Biochemist: How does a small protein cover exposed aromatic and aliphatic side chains while also satisfying nearby arginines and the polar backbone of a strand? That is the problem posed by this site on a PqqD family protein from Cystobacter.

The target is: MSSQWRYTKTPDLRLRPLKEHGYLLVFTPSRPRLHWLNLNAWLIFELCDGKTEEQLRQAYVAAVSRKLSPEEAWSQLQAGLAQLERIDVVRKSEAKEVYI

The starting minibinder, of 83 residues, is: MSEENKEKLRKKVRKFLEDVVEEFLKNGGGKNLKEFIEENPKNPIFALSLDEMPEYTDADWDEILDIVEEEFKEFFKELEKRQ

This is the structural model for those sequences.
Amino acid sequence: MSSQWRYTKTPDLRLRPLKEHGYLLVFTPSRPRLHWLNLNAWLIFELCDGKTEEQLRQAYVAAVSRKLSPEEAWSQLQAGLAQLERIDVVRKSEAKEVYI
Amino acid sequence: MSEENKEKLRKKVRKFLEDVVEEFLKNGGGKNLKEFIEENPKNPIFALSLDEMPEYTDADWDEILDIVEEEFKEFFKELEKRQ
Repeated sequence: MSSQWRYTKTPDLRLRPLKEHGYLLVFTPSRPRLHWLNLNAWLIFELCDGKTEEQLRQAYVAAVSRKLSPEEAWSQLQAGLAQLERIDVVRKSEAKEVYI
Repeated sequence: MSEENKEKLRKKVRKFLEDVVEEFLKNGGGKNLKEFIEENPKNPIFALSLDEMPEYTDADWDEILDIVEEEFKEFFKELEKRQ
């Protein structure tokens, strides 16, 4: 399984962890919006350090393996990445062009 | 930030949080919302966004985040008393 996309954190975010309550406040100053990430979204966000989707799948599945099956973790990861990208908290970047 | 704009921000955040709680309760989760969001990794709520903050586009975003953090902490403290 291969992916053309790598996921990184959007630059210039302002972050405020609320560890006592298990969520992260994220501010995207370019279109001023405040986002509230729950524990799962926060973990997915932290893992977005240039990993491909397959690398993210392996990391997230391992991280939540005590609570979720691999299939459940994969489903959550895909939903979380789509949501975090939609609100510009993470970004996809293209892999090198392998196709013409 | 002016005290007037700070109070407008607090009200907007509180309204947002109350709306989140109402939506959660409508969907059958009539228990501790904070625990539901924080402790159940199967929950579908990953990120929630507060839109339209044009009155707060000044460069002092740390002050905005301080106010929001305070409101979140106070709201969840109050929510525990309701449960």

Structural biologist: The structures and binding changes here are a model's predictions for each interface, not measurements. Every replacement is in the binder, and each mutant is compared with the baseline, the best design so far.

Biochemist: Would ordering Ala47Thr/Ile64Val give me a better binder than I have now?

Structural biologist: Yes, a better one is predicted, and it becomes the baseline. Ala47, on the binder's strand, has no steady partner, whereas threonine lies against target Arg33 and His35 and hydrogen bonds to the histidine. Binder Leu50 also gains target Pro32. Position 64 makes no lasting contact before or after, so threonine is the likelier contributor, though the pair is not separated.

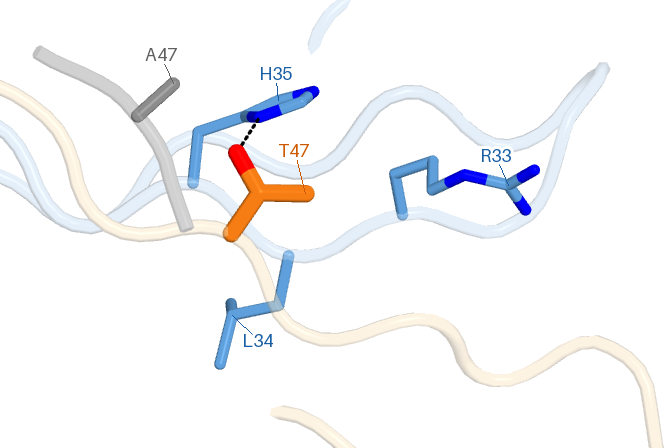
Ala47Thr, with the old binder laid onto the new pose, shows the old side chain in gray, the new in orange, and target Arg33, Leu34 and His35 in blue. Here and below, any dashes link polar atoms that lie close in one sampled model; some don't hold up in repeat predictions, and the text doesn't count them.

Biochemist: Does Ser49Gln/Phe72Leu leave the target bound more firmly?

Structural biologist: No, less firmly in the prediction, so the baseline stays. Phe72, on the binder's third helix, covers target Leu18, Leu25 and Trp36, and the smaller leucine misses Leu18. On the strand, glutamine loses serine's hydrogen bond to target Arg33. Either loss could matter.

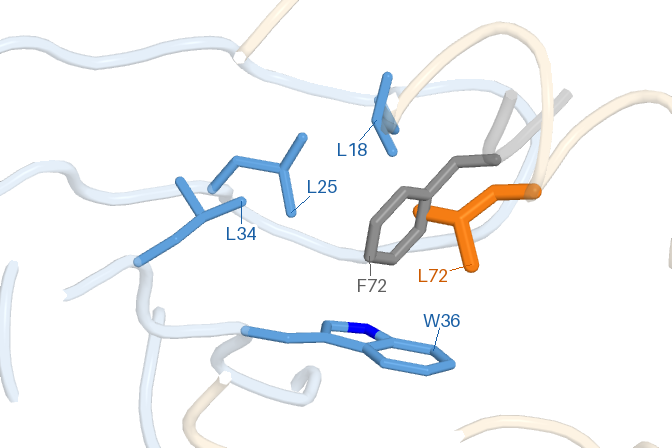
Phe72Leu is shown with target Leu18, Leu25, Leu34 and Trp36.

Biochemist: Leu50Arg/Leu65Lys: keep or toss?

Structural biologist: Toss; predicted binding worsens greatly. In the baseline, loop residue Leu50 rests on target Phe27 and Pro32, and helical Leu65 on target Arg14, Arg16 and Phe27. The mutant cannot be placed reliably, so I can only infer that positive charges suit this greasy, arginine-lined patch poorly.

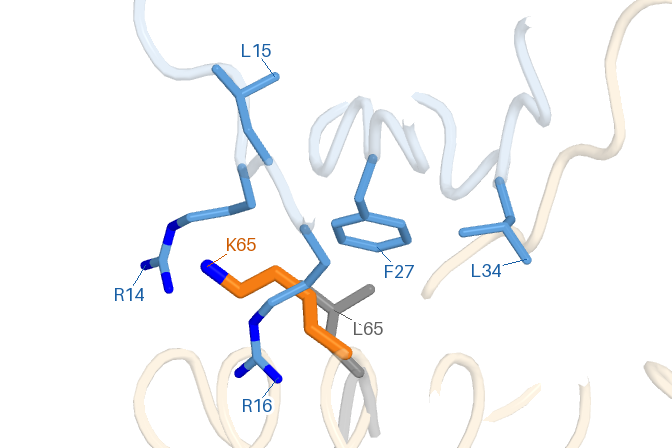
Leu65Lys is laid onto the earlier pose beside target Arg14, Arg16, Phe27 and Leu34.

Biochemist: Suppose someone swaps in Phe46Leu/Trp61Tyr. Is that an upgrade?

Structural biologist: Yes, a predicted upgrade, and both carry forward. Leu46 preserves the strand's backbone hydrogen bond and packing with target Trp36, which binder Leu48 now reaches as Leu17, Val20 and Ile37 let go. On the third helix, Tyr61 keeps target Phe27 and trades Pro32 for Arg14 and Pro29. The smaller side chains may let the surfaces settle together better.

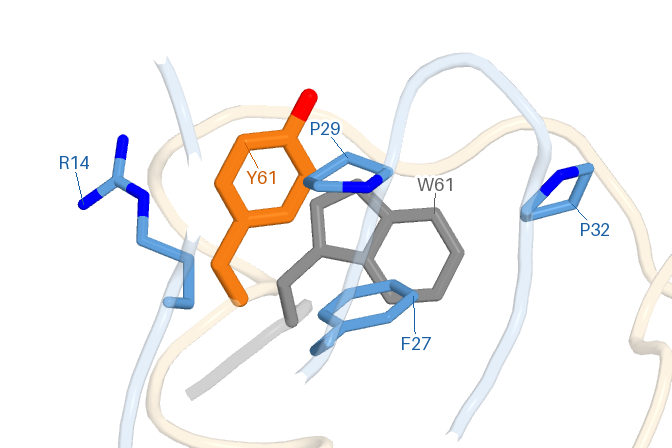
Trp61Tyr is shown with target Arg14, Phe27, Pro29 and Pro32.

Biochemist: Does Lys8Glu/Asp51Glu improve recognition of the target?

Structural biologist: Yes, modelled recognition improves, making this the baseline. The contacts don't explain why: position 8 has no steady partner, either acid at 51 pairs with target Arg33, and binder Ser49 loses its hold on that arginine.

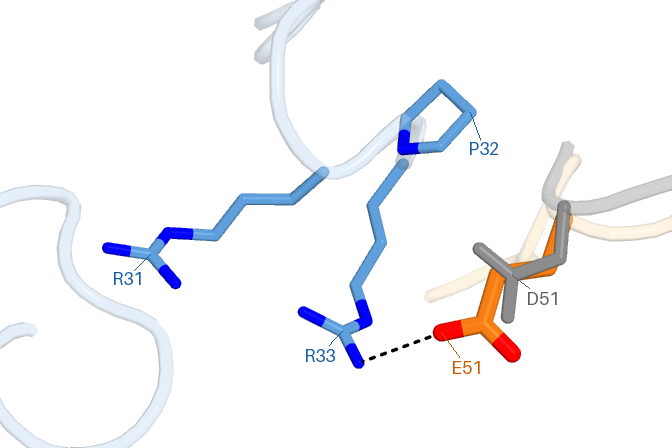
Asp51Glu appears beside target Arg31, Pro32 and Arg33.

Biochemist: After Phe16His/Asn43Val, does the binder bind more or less avidly?

Structural biologist: Far less avidly, the model suggests, so neither is kept. Phe16, on the binder's first helix, touches target Trp36, and the more polar histidine does not. Loop position 43 shifts from grazing target Asn38 to resting on Ala41. Binder Leu48 also loses target Trp36, and Val64 and Leu65 lose target Phe27, so poorer coverage of both rings may be the cost here.

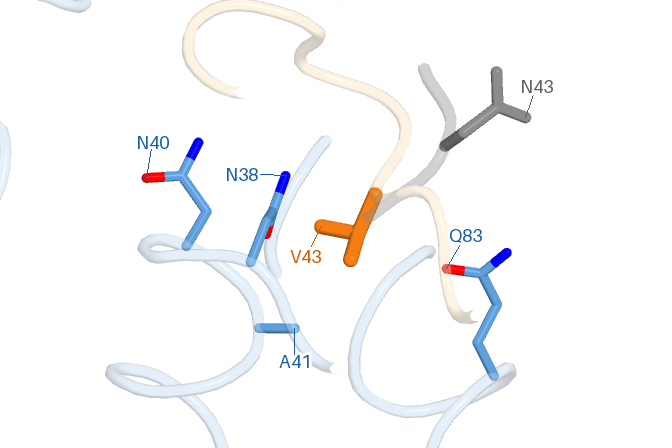
Asn43Val is drawn with target Asn38, Asn40, Ala41 and Gln83.

Biochemist: Would Leu17Phe/Asp58Glu/Val68Ala give me a better binder?

Structural biologist: Yes, a better binder by prediction, and all three join the baseline. Phe17 reaches from the first helix to target Trp36, and Glu58 from the third to form a salt bridge with target Arg14; neither predecessor has a steady contact. Ala68 retains valine's partners, target Leu25, Leu34 and Trp36. Extra reach plausibly helps, though no replacement earns the credit alone.

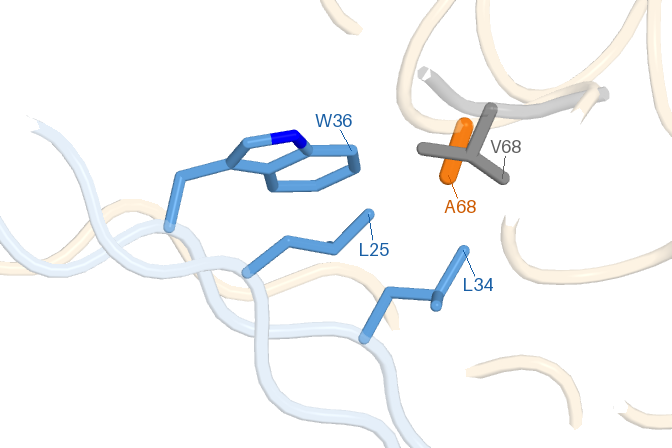
Val68Ala is shown with target Leu25, Leu34 and Trp36.

Biochemist: I'm curious whether Phe16His/Asn40Ile holds the target more firmly.

Structural biologist: No, about as firmly in the model, so the baseline stands. This time histidine keeps the contact with target Trp36, while Ile40 in the binder's loop only brushes target Tyr23. Perhaps neighbouring Phe17 now makes position 16 more forgiving, but the accompanying replacement differs too.

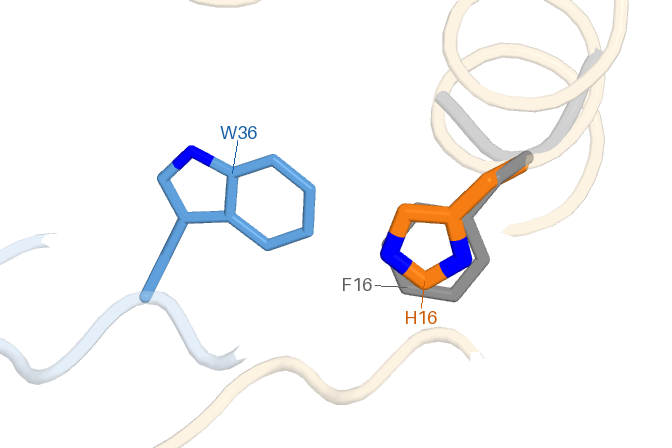
Phe16His appears beside target Trp36.

Biochemist: Keep or toss Leu46Val/Asp62Glu?

Structural biologist: Toss; computed binding worsens. Valine keeps the backbone hydrogen bond to target Trp36 but loses the packing, presumably because it is too short. Glu62 turns a marginal contact with target Arg16 into a salt bridge, while binder Glu58 loses its bridge to target Arg14.

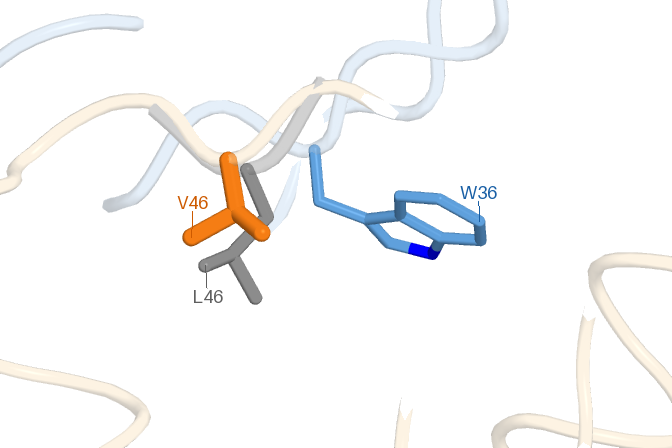
Leu46Val is shown with target Trp36.

Biochemist: Would swapping in Leu33Ile/Glu80Lys be an upgrade?

Structural biologist: No, the prediction is more of a wash, and neither is adopted. These positions, on the binder's second and third helices, have no steady target contact in either form, which may be why even a charge reversal is tolerated.

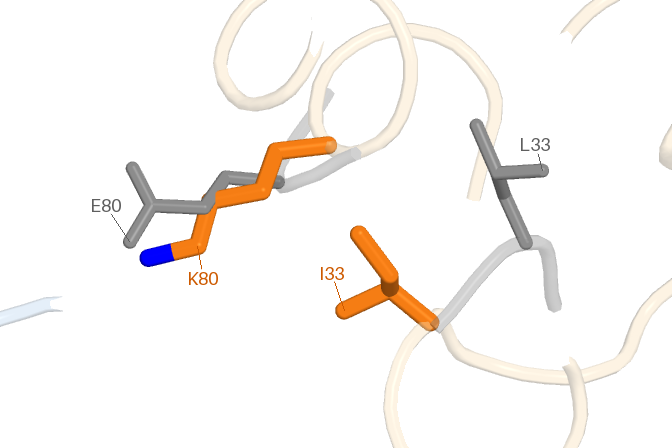
Leu33Ile/Glu80Lys is shown with the old binder laid onto the new pose and no target residue near enough to draw.

Biochemist: Does Leu48Ile/Asp66Trp confer better recognition?

Structural biologist: No, predicted recognition worsens, and the baseline stays. Asp66 on the third helix forms a salt bridge with target Arg16, which the uncharged tryptophan merely grazes. Ile48 keeps the strand's backbone bond to target Leu34 and gains Trp36, but binder Phe16 and Leu46 lose that ring. Lost charge pairing and rearranged packing are both plausible causes.

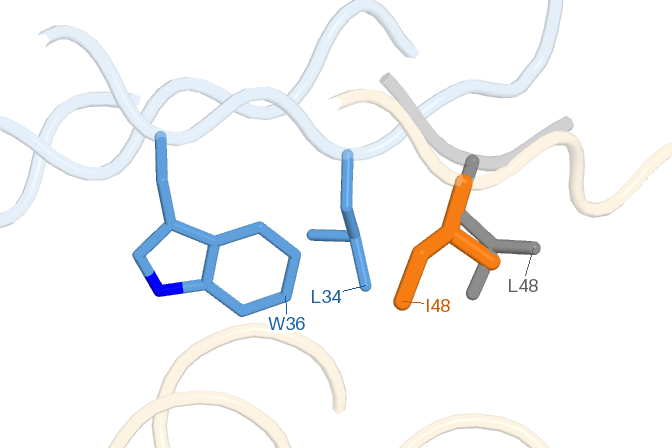
Leu48Ile is drawn with target Leu34 and Trp36.

Biochemist: With Asn43Val/Asp62Glu, is binding more or less avid?

Structural biologist: Apparently neither; modelled binding looks unchanged, and so is the baseline. Val43 only skims target Gln83, and Glu62 again bridges to target Arg16 without evident benefit. That points toward Leu46Val as the liability in its earlier pairing with Asp62Glu.

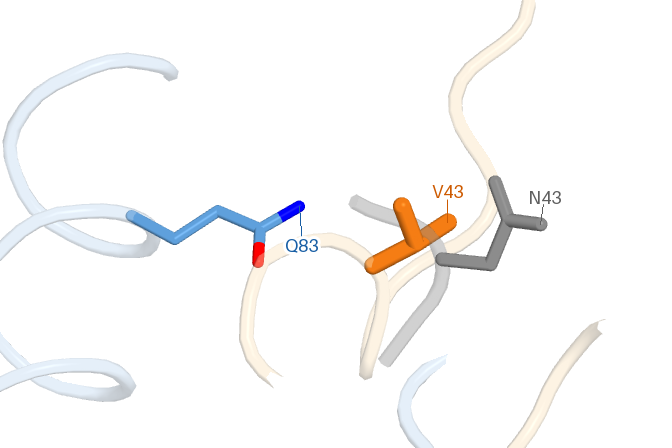
Asn43Val appears beside target Gln83.

Biochemist: If I order Ile37Leu/Leu48Pro, do I get a better binder?

Structural biologist: No, a much worse one is predicted, and it is dropped. Binder position 37 just brushes target Tyr23 either way. Proline touches target Trp36, but the backbone bond from position 48 to target Leu34 disappears, as does the one between binder Leu50 and target Pro32. Proline has no amide hydrogen and restricts the backbone, so it probably disrupts the strand pairing.

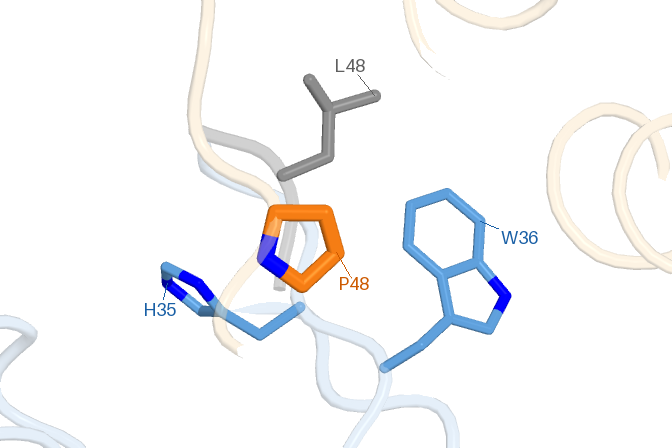
Leu48Pro is shown near target His35 and Trp36, with the old binder laid onto the new pose.

Biochemist: Is the target held more firmly with Asn43Val/Glu80Lys?

Structural biologist: No, about as firmly by prediction, so nothing carries forward. Neither position engages the target steadily, before or after. Valine at 43 thus seems harmless in this baseline.

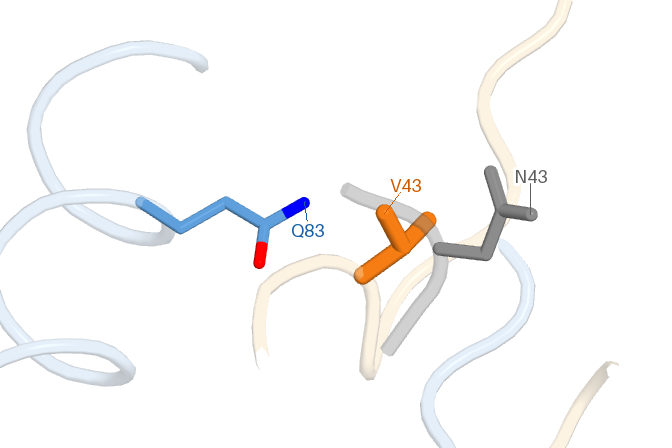
Asn43Val is drawn with target Gln83.

Biochemist: Leu48Asp/Tyr61Val: keep or toss, binding-wise?

Structural biologist: Toss; expected binding falls sharply. Asp48 loses the backbone bond to target Leu34 and only skims that strand. Val61 retains target Arg14 and Phe27 but misses Pro29, and binder Leu65 and Ala68 lose target Phe27 and Leu34, respectively. Aspartate is a poor strand former and costly to bury, though removing the tyrosine ring may also contribute.

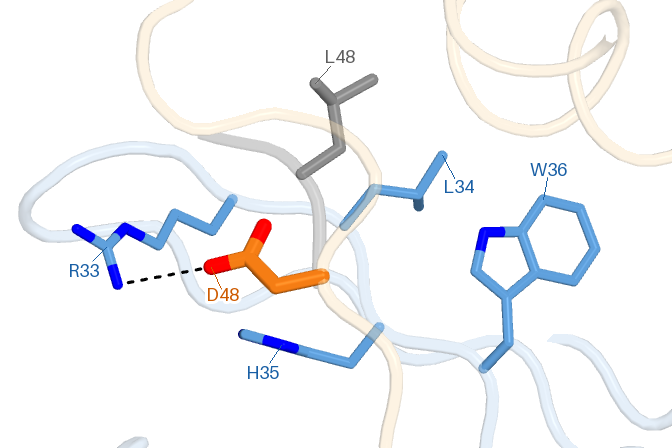
Leu48Asp is shown with target Arg33, Leu34, His35 and Trp36.

Biochemist: Suppose Leu46Ile/Glu51Asp goes in. An upgrade?

Structural biologist: No, a wash in the model, and the baseline holds. Unlike valine, isoleucine preserves both packing and the backbone bond with target Trp36, suggesting that size matters more than branching at 46. Asp51 forms a salt bridge with target Arg33, which Glu51 only grazes in this baseline, while binder Ala68 loses target Trp36.

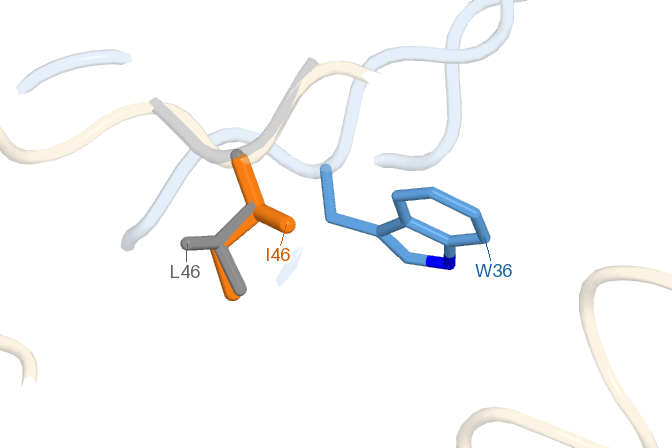
Leu46Ile appears beside target Trp36.

Biochemist: Does Leu48Ile/Glu69Tyr improve recognition?

Structural biologist: No, computed recognition is far worse, so both are left out. On the third helix, Tyr69 keeps glutamate's contact with target Leu18 but forfeits its salt bridge to Arg16. Ile48 again gains target Trp36 as binder Phe16 loses it. Both Ile48 mutants also remove an acid from target Arg16, so the two effects cannot be separated.

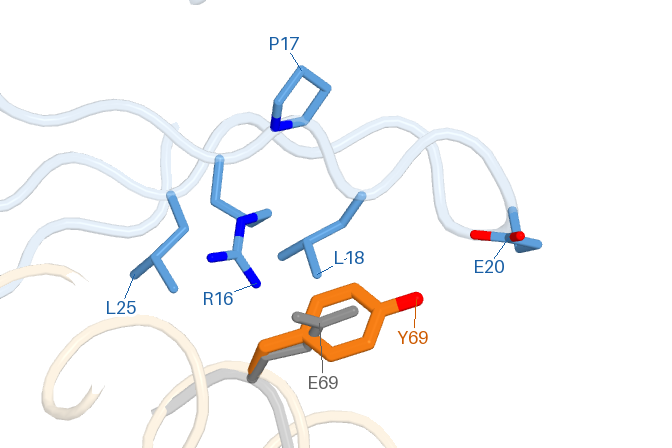
Glu69Tyr is drawn with target Arg16, Pro17, Leu18, Glu20 and Leu25.

Biochemist: Which design comes out best overall?

Structural biologist: The one carrying Lys8Glu/Leu17Phe/Phe46Leu/Ala47Thr/Asp51Glu/Asp58Glu/Trp61Tyr/Ile64Val/Val68Ala. It is predicted to bind far better than the start, with a confidently modelled interface.

Its sequence is: MSEENKEELRKKVRKFFEDVVEEFLKNGGGKNLKEFIEENPKNPILTLSLEEMPEYTEADYDEVLDIAEEEFKEFFKELEKRQ

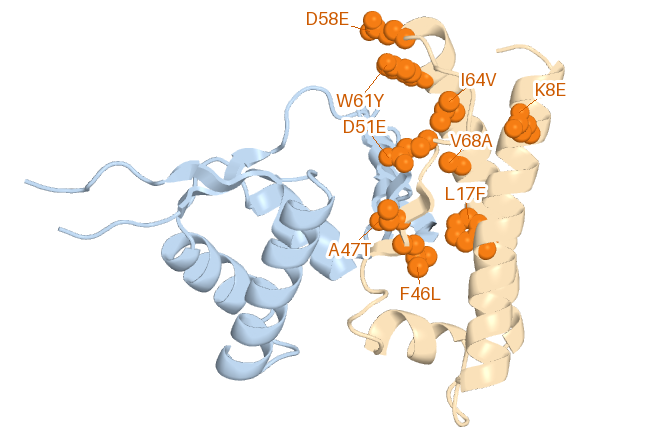
The whole final complex shows the target in pale blue, the binder in pale orange, and side chains that differ from the start as orange spheres.

Biochemist: So what does this target want from a binder?

Structural biologist: The predictions favor a strand and flanking loops whose backbone at 44, 46, 48 and 50 pairs with target Asn38, Trp36, Leu34 and Pro32. Along it, Ile45 fills a patch around target Leu37 and Leu84, leucine or isoleucine suits 46, and Thr47 hydrogen bonds to target His35.

They also favor nonpolar cover from the helices: aromatics at 16, 17 and 72 around target Trp36, Phe76 against target His21 and Tyr23, a small side chain at 68, and Tyr61, Val64 and Leu65 over target Phe27. Acids complete the interface, at 58 for target Arg14 and at 66 and 69 for target Arg16.

The warnings all come from paired replacements, but the predictions argue against proline or aspartate at 48, and possibly isoleucine. They likewise disfavor positive charges at 50 and 65, shrinking 46 to valine or 72 to leucine, and trading the acids at 66 and 69 for aromatic rings.